# An antibody Fv against a bacterial RNA-binding protein

A proline ends the target chain, and the starting antibody cups it with aromatic side chains from both variable domains. The target is a bacterial RNA-binding protein, or possibly one domain of it.

Target sequence: MTTLAFALDGEYIELKSLLKLTDLVSSGGEAKVVIDDGQVTVDGQVETRKACKIRLGQVVEFAGTRILIEAP

Starting Fv: VH: EVQLLESGGGLVQPGGSLRLSCAASGFTFRKNVMSWVRQAPGKGLEWVSSIIDIDDSTYYADSVKGRFTISRDNSKNTLYLQMNSLRAEDTAVYYCARFPLVVPVGEPLEPVWGQGTTVTVSS VL: QAVLTQPASLSASPGASASLTCTLRSGISVGSYNIYWYQQKPGSPPQYLLRYYSDSDKQQGSGVPSRFSGSKDASANAGILLISGLQSEDEADYYCMIYRNYGDVFGGGTKLTVL

This is the structural model for those sequences.
Amino acid sequence: MTTLAFALDGEYIELKSLLKLTDLVSSGGEAKVVIDDGQVTVDGQVETRKACKIRLGQVVEFAGTRILIEAP
Amino acid sequence: EVQLLESGGGLVQPGGSLRLSCAASGFTFRKNVMSWVRQAPGKGLEWVSSIIDIDDSTYYADSVKGRFTISRDNSKNTLYLQMNSLRAEDTAVYYCARFPLVVPVGEPLEPVWGQGTTVTVSS
Amino acid sequence: QAVLTQPASLSASPGASASLTCTLRSGISVGSYNIYWYQQKPGSPPQYLLRYYSDSDKQQGSGVPSRFSGSKDASANAGILLISGLQSEDEADYYCMIYRNYGDVFGGGTKLTVL
């Protein structure tokens, strides 16, 4: 299990963008597929919306990686 | 080892243009905020511009909006600042800086700065 | 109104402690921000010292002596850089910074003199 911290400066980041930026997927198309397939959780709940807004304090998990959304 | 090296400074007349470069090594621009920060002689640090990897969003201080453009070339691992319509008050040392957006938990999050390049705007 | 306010100068004796403050503008809570601190000596670029968010979420810069530490004073809405055991080499300008509204927001800097 790998844990990353993402520094969010703004109101939110879209889930698909977060997965791309953290290199957990290589493209927006791949992000859409893994999200649609229910492979991603947000705060422990499966999330299937690729444009889901992720905010400070949330936790995203995919493929053995945990991403903590923190202040910059 | 992470390093930043600025270049492109020089002497220019008011109204002129310069393009600054910042060559990065030891990391890729992906997963970072890259910034230009300047310091006029005898003055404090002043943020100029940032570019954010997520959507290539760019941000500018009010003092430079419309005159300066930040950009990057990921294939050359180089950050740029295009400075147009230069004024005497733009005279400063210009630093390139990096803030990591994504870090493994338990590893140091450390901003990195270059050595600076000097811009002098004078008749 | 400046977002971050620092006193322009501060003096302290060798071996004593200096407490450098970085006060956030009313309406901007120090509790919500990492406070970054930089040291700058004449003719050199700024050097990262540390950041402080909380006692459990902070970072000392590489090679920065443990006598440099960060904290916050919530009642004063301020970040604090404490330098203990002052040495003559600590004489420098010190800047605080926060990331806000997609920019690197700096304080005006404090010139520390070690007498």

The prefixes H: and L: mark the antibody's heavy and light chains, each numbered sequentially, and unprefixed residues belong to the target. All structures and outcomes here are computed, so experiments might disagree.

## 1. H:R30->K and H:P104->S

H:R30 in CDR-H1 forms a salt bridge with D23, hydrogen-bonds to the K20 backbone and leans on L21. H:P104 in CDR-H3 rests on L4. With these replacements, predicted binding is far worse, and the start remains the working design.

The variant finds no reliable pose, so its contacts cannot be read. Losing proline's rigidity and nonpolar surface could matter, but neither replacement is tested alone.

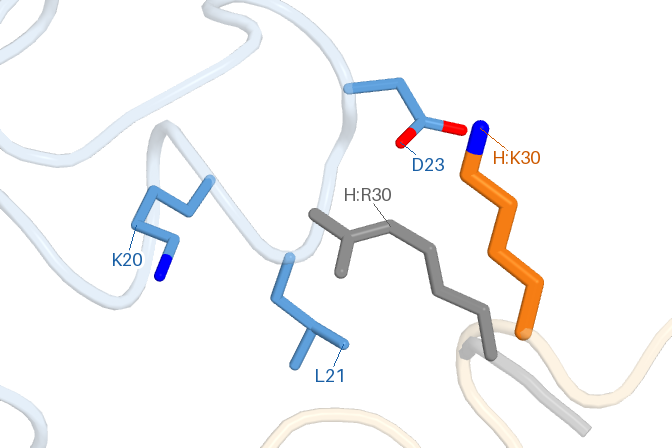
H:R30->K is overlaid on the earlier pose, with the old side chain gray, the new one orange, and target K20, L21 and D23 blue. Dashes in these pictures mark polar contacts in a single prediction; the text follows the consensus of the predictions, so the two can differ.

## 2. H:D55->E and L:Y53->R

H:D55 in CDR-H2 makes no lasting contact, while L:Y53 in CDR-L2 grazes A71. The modelled hold tightens, and both replacements enter the working design.

The glutamate is equally detached, the arginine still only grazes A71, and H:R30 loses its bond to K20. Arginine might suit the acidic surroundings of E70, but the contacts do not explain the gain or assign it to either replacement.

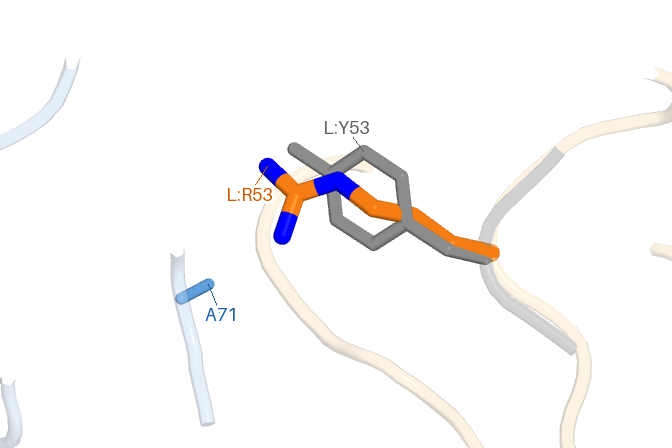
L:Y53->R is shown with target A71.

## 3. L:Y102->H

L:Y102 in CDR-L3 lies against loop residues D9 and G10 and hydrogen-bonds to D9. Following the replacement, the complex is predicted to be less stable, so tyrosine stays.

Histidine still touches and bonds to D9 but no longer covers G10. The larger ring probably fits this loop better.

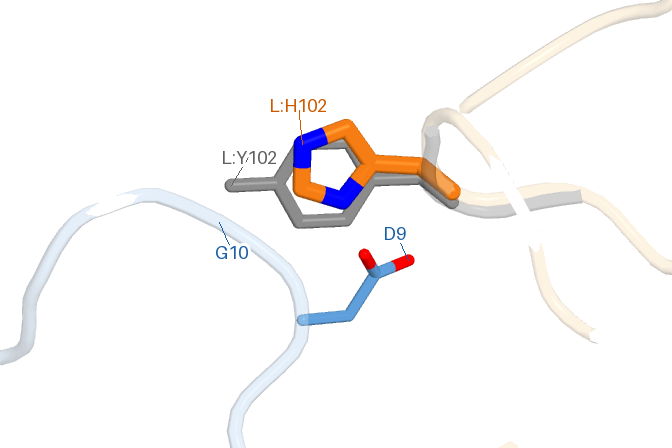
L:Y102->H is shown with target D9 and G10.

## 4. L:Y99->K

L:Y99 in CDR-L3 is one of the rings around the terminal P72. With lysine here, the target is expected to find the antibody a tighter partner, and the replacement is kept.

Lysine still lies against P72. Elsewhere, H:K31 gains contact with T22, H:V102 with L21 and L:R53 with A71, while H:F99 leaves A7 and P72. The benefit may come from this resettling, or from placing positive charge near the target's terminal carboxylate.

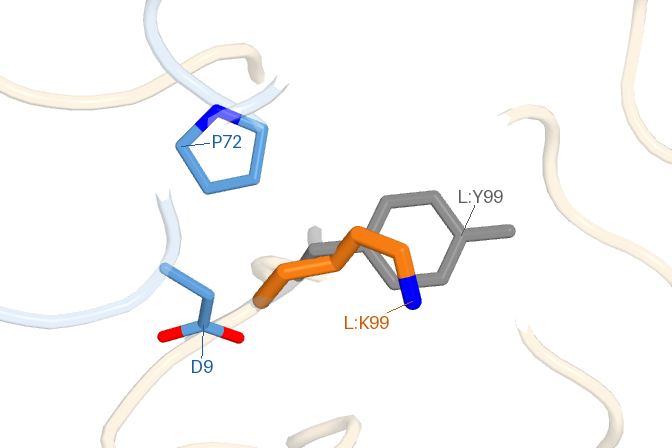
L:Y99->K is shown with target D9 and P72.

## 5. L:S32->R

L:S32 in CDR-L1 just brushes A71. The variant is predicted to bind on a par with the working design, which keeps its serine.

Arginine also only brushes A71, so its length and charge apparently go unused.

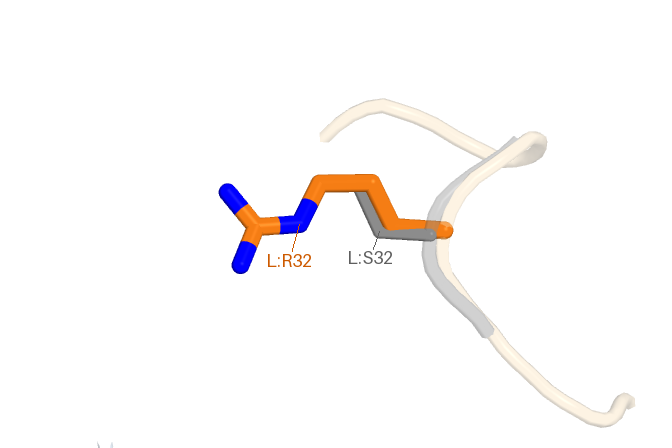
L:S32->R is shown with no target residue close enough to draw.

## 6. H:R30->Y and H:K31->V

Both CDR-H1 residues pair with D23. H:R30 also bonds to the L21 backbone, and H:K31 lies along T22. In predicted binding, this variant is a large regression, and it is dropped.

Tyrosine makes no persistent contact and valine merely skims L21. H:D53 and H:V102 come off L21, and H:V102 takes over from H:I54 against F6. Losing both salt bridges is the likeliest cause.

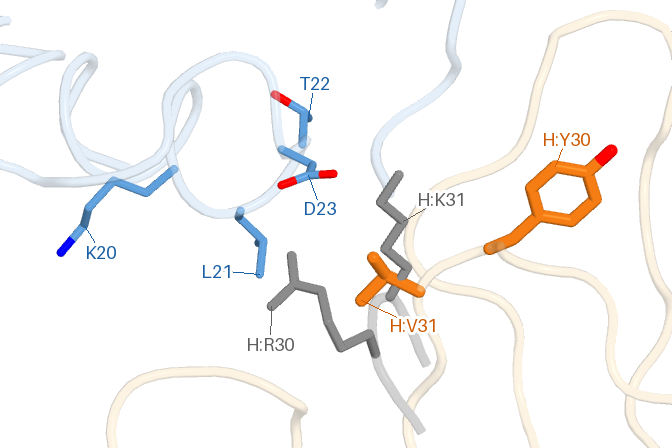
H:K31->V and H:R30->Y are shown with target K20, L21, T22 and D23.

## 7. H:R30->K and H:D53->N

H:R30 engages D23 and the L21 backbone, while H:D53 in CDR-H2 sits against L21. Under these replacements, computed binding is essentially unaffected, and neither is adopted.

Lysine keeps the salt bridge, bonds to the K20 backbone and rests on L21, which asparagine hardly reaches. Either basic residue seems able to serve D23. That casts suspicion on H:P104->S in the first variant, although the backgrounds differ.

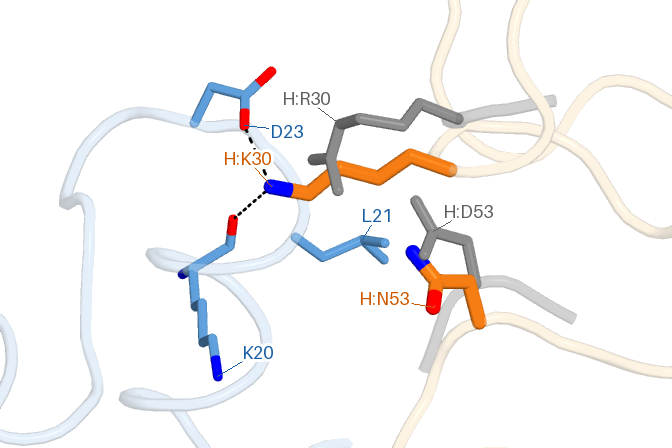
H:R30->K and H:D53->N are shown with target K20, L21 and D23.

## 8. L:R100->Y

L:R100 in CDR-L3 makes only glancing contact with D9. The predicted hold loosens, so arginine stays.

Tyrosine finds no steady partner. The heavy chain loses packing against F6, L21 and T22, though H:R30 regains its bond to K20. Arginine may attract the acidic D9 even without a direct salt bridge.

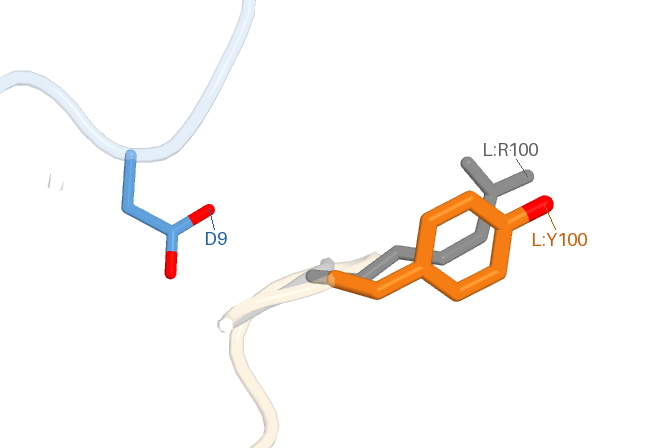
L:R100->Y is shown with target D9.

## 9. H:R30->F and H:V102->N

H:R30 pairs with D23, and H:V102 in CDR-H3 nestles among L4, L21 and T22. After these replacements, the modelled complex is far less stable, and the working design stands.

No dependable pose emerges. Phenylalanine cannot form a salt bridge, and asparagine brings an amide to a largely nonpolar patch, so both could contribute.

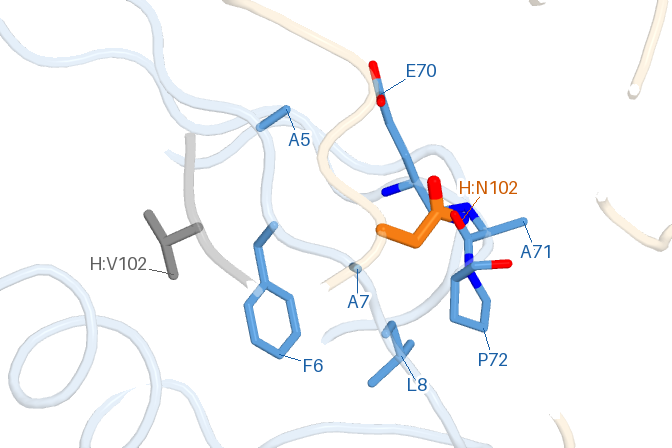
H:V102->N is overlaid on the earlier pose, with target A5 to L8 and E70 to P72.

## 10. H:K31->Q and H:V102->T

H:K31 touches T22 and pairs with D23, while H:V102 spans strand residue L4 and helix residues L21 and T22. The target is expected to find this variant a much looser partner, and it is set aside.

Glutamine hydrogen-bonds to D23 and the T22 backbone. Threonine touches F6 and T22 but gives up L4 and L21, and H:I54 leaves F6. Neutral hydrogen bonds may substitute poorly for the ion pair, and a hydroxyl may be costly to bury, but the effects cannot be separated.

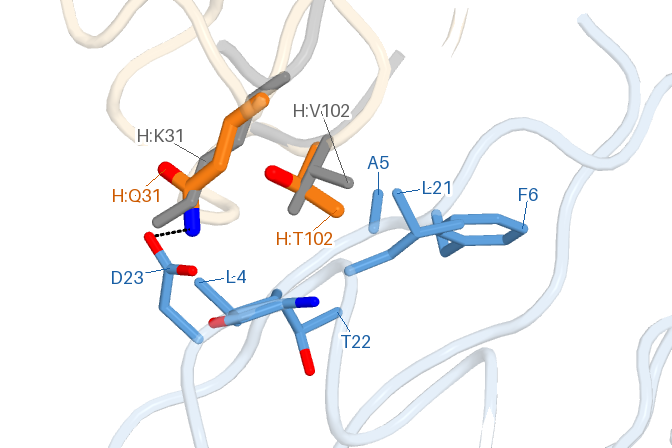
H:V102->T and H:K31->Q are shown with target L4 to F6 and L21 to D23.

## 11. H:R30->Y

Here H:R30, with its links to D23 and the L21 backbone, is replaced alone. The prediction is a poorer binder than the working design, so arginine remains.

Tyrosine bonds to the K20 backbone, but the salt bridge is gone, as are the contacts of H:K31 with T22 and H:D53 with L21. Charge probably matters at this position. The penalty is milder than in variant 6, suggesting that H:K31 makes its own contribution.

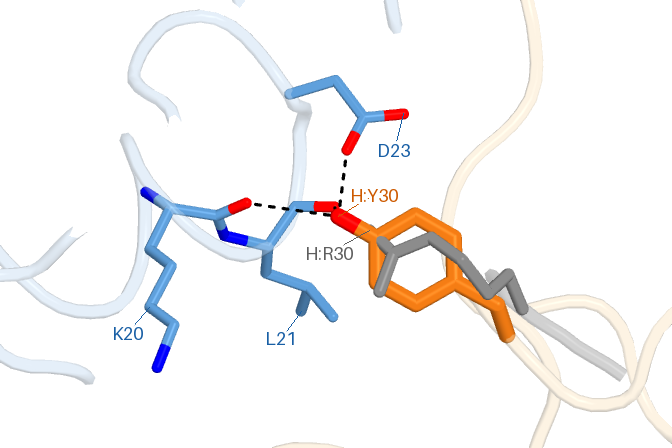
H:R30->Y is shown with target K20, L21 and D23.

## 12. H:L101->Y and L:K99->L

H:L101 in CDR-H3 lies against F6 and L21 and pairs its backbone with A7. L:K99 touches P72. Computed binding falls well below that of the working design, and neither replacement is kept.

Both new residues preserve those contacts, but H:K31, H:D53 and H:I54 lose packing, while H:V102 gains F6. The bulkier tyrosine may displace its neighbours, or the lysine's charge may be missed.

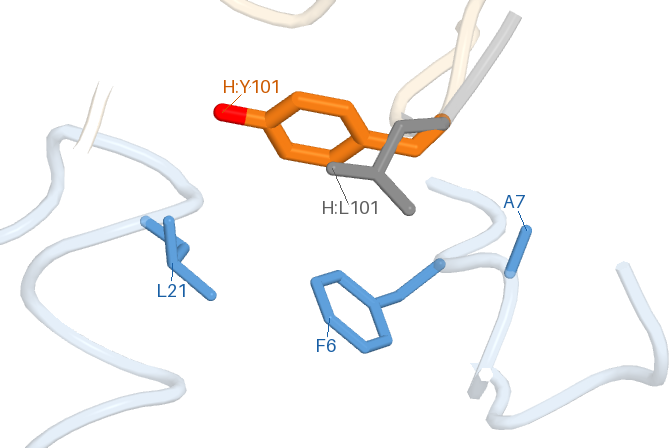
H:L101->Y is shown with target F6, A7 and L21.

## 13. L:N34->H and L:K99->N

L:N34 in CDR-L1 hydrogen-bonds to the backbones of A71 and P72 and, like L:K99, touches the proline. Under these replacements, predicted binding is worse, and the working design is unchanged.

Histidine keeps the P72 bond but only leans on A71. The new asparagine still touches P72, and H:R30 gains a bond to K20. The lost A71 bond or the lost charge could be responsible.

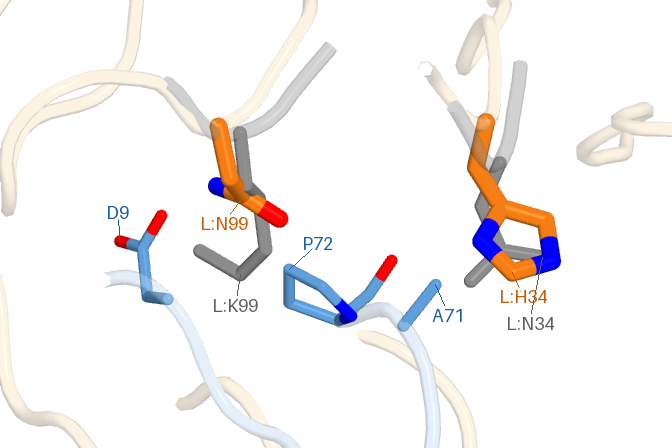
L:N34->H and L:K99->N are shown with target D9, A71 and P72.

## 14. H:I52->V and H:L109->A

Neither H:I52 in CDR-H2 nor H:L109 in CDR-H3 touches the target consistently. The computed hold becomes tighter, and both replacements are carried forward.

The smaller residues also stay off the target, but H:I54 now reaches I13. Trimming may let the loops settle better, though which replacement helps is unknown.

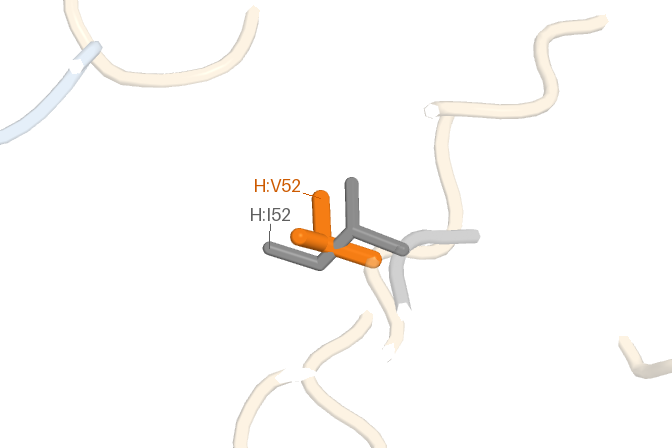
H:I52->V is shown with no target residue near enough to draw.

## 15. H:V105->S

H:V105 in CDR-H3 pairs its backbone with T3 and lies across T3 and L4. With serine, the complex is predicted to be far less stable, so valine stays.

The backbone bond and T3 contact survive, but both this residue and H:P104 lose L4. Moving L:D57 away from the like-charged E70 does not compensate. The strand pairing appears to need nonpolar cover over L4.

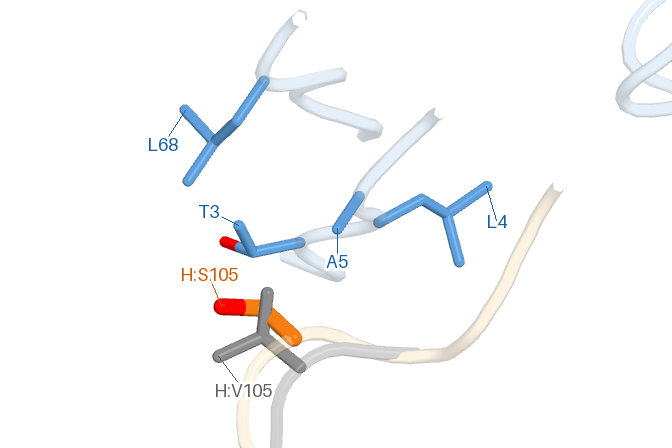
H:V105->S is shown with target T3, L4, A5 and L68.

## 16. L:S32->Y

L:S32 sits at the rim, lightly touching A71. The target is expected to find the tyrosine variant much the same partner, and it is not adopted.

The ring reaches L56, and H:R30 gains a bond to the L21 backbone. Such peripheral packing may be too exposed to add much.

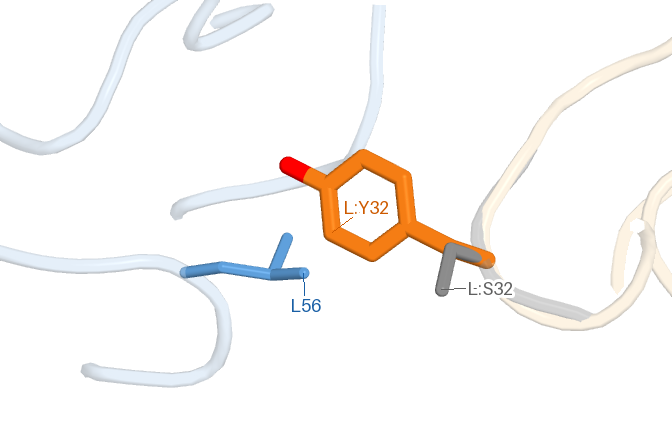
L:S32->Y is shown with target L56.

## The final design and what the target wants

The best design is variant 14, which carries H:I52->V, H:D55->E, H:L109->A, L:Y53->R and L:Y99->K. It is predicted to bind far better than the start, with a confidently modelled interface.

Final Fv: VH: EVQLLESGGGLVQPGGSLRLSCAASGFTFRKNVMSWVRQAPGKGLEWVSSIVDIEDSTYYADSVKGRFTISRDNSKNTLYLQMNSLRAEDTAVYYCARFPLVVPVGEPAEPVWGQGTTVTVSS VL: QAVLTQPASLSASPGASASLTCTLRSGISVGSYNIYWYQQKPGSPPQYLLRYRSDSDKQQGSGVPSRFSGSKDASANAGILLISGLQSEDEADYYCMIKRNYGDVFGGGTKLTVL

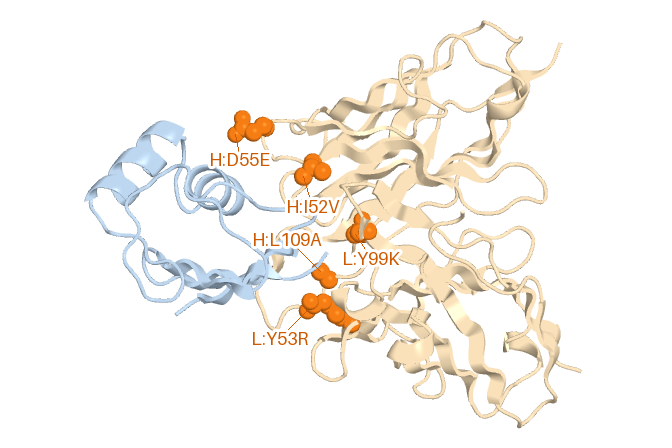
The final complex shows the target in pale blue and the antibody in pale orange, with side chains that differ from the start as orange spheres.

The predictions favor a CDR-H3 that pairs its backbone with the target's strand, joining H:L101, H:V103 and H:V105 to A7, A5 and T3. Compact nonpolar side chains at H:L101, H:V102, H:P104 and H:V105, helped by H:I54, cover L4, F6 and L21. Of these positions, only H:V105 is tested alone.

Around that core, they favor basic residues at H:R30 and H:K31 for D23, and L:R100 and the L:Y102 ring beside D9. At the target's terminus they favor L:K99 and, less certainly, the L:N34 amide.

They argue against polar residues over the nonpolar patch, neutralizing the basic positions, and possibly extra bulk at H:L101. Enlarging L:S32 brings no predicted gain, whereas trimming residues outside the contact surface can.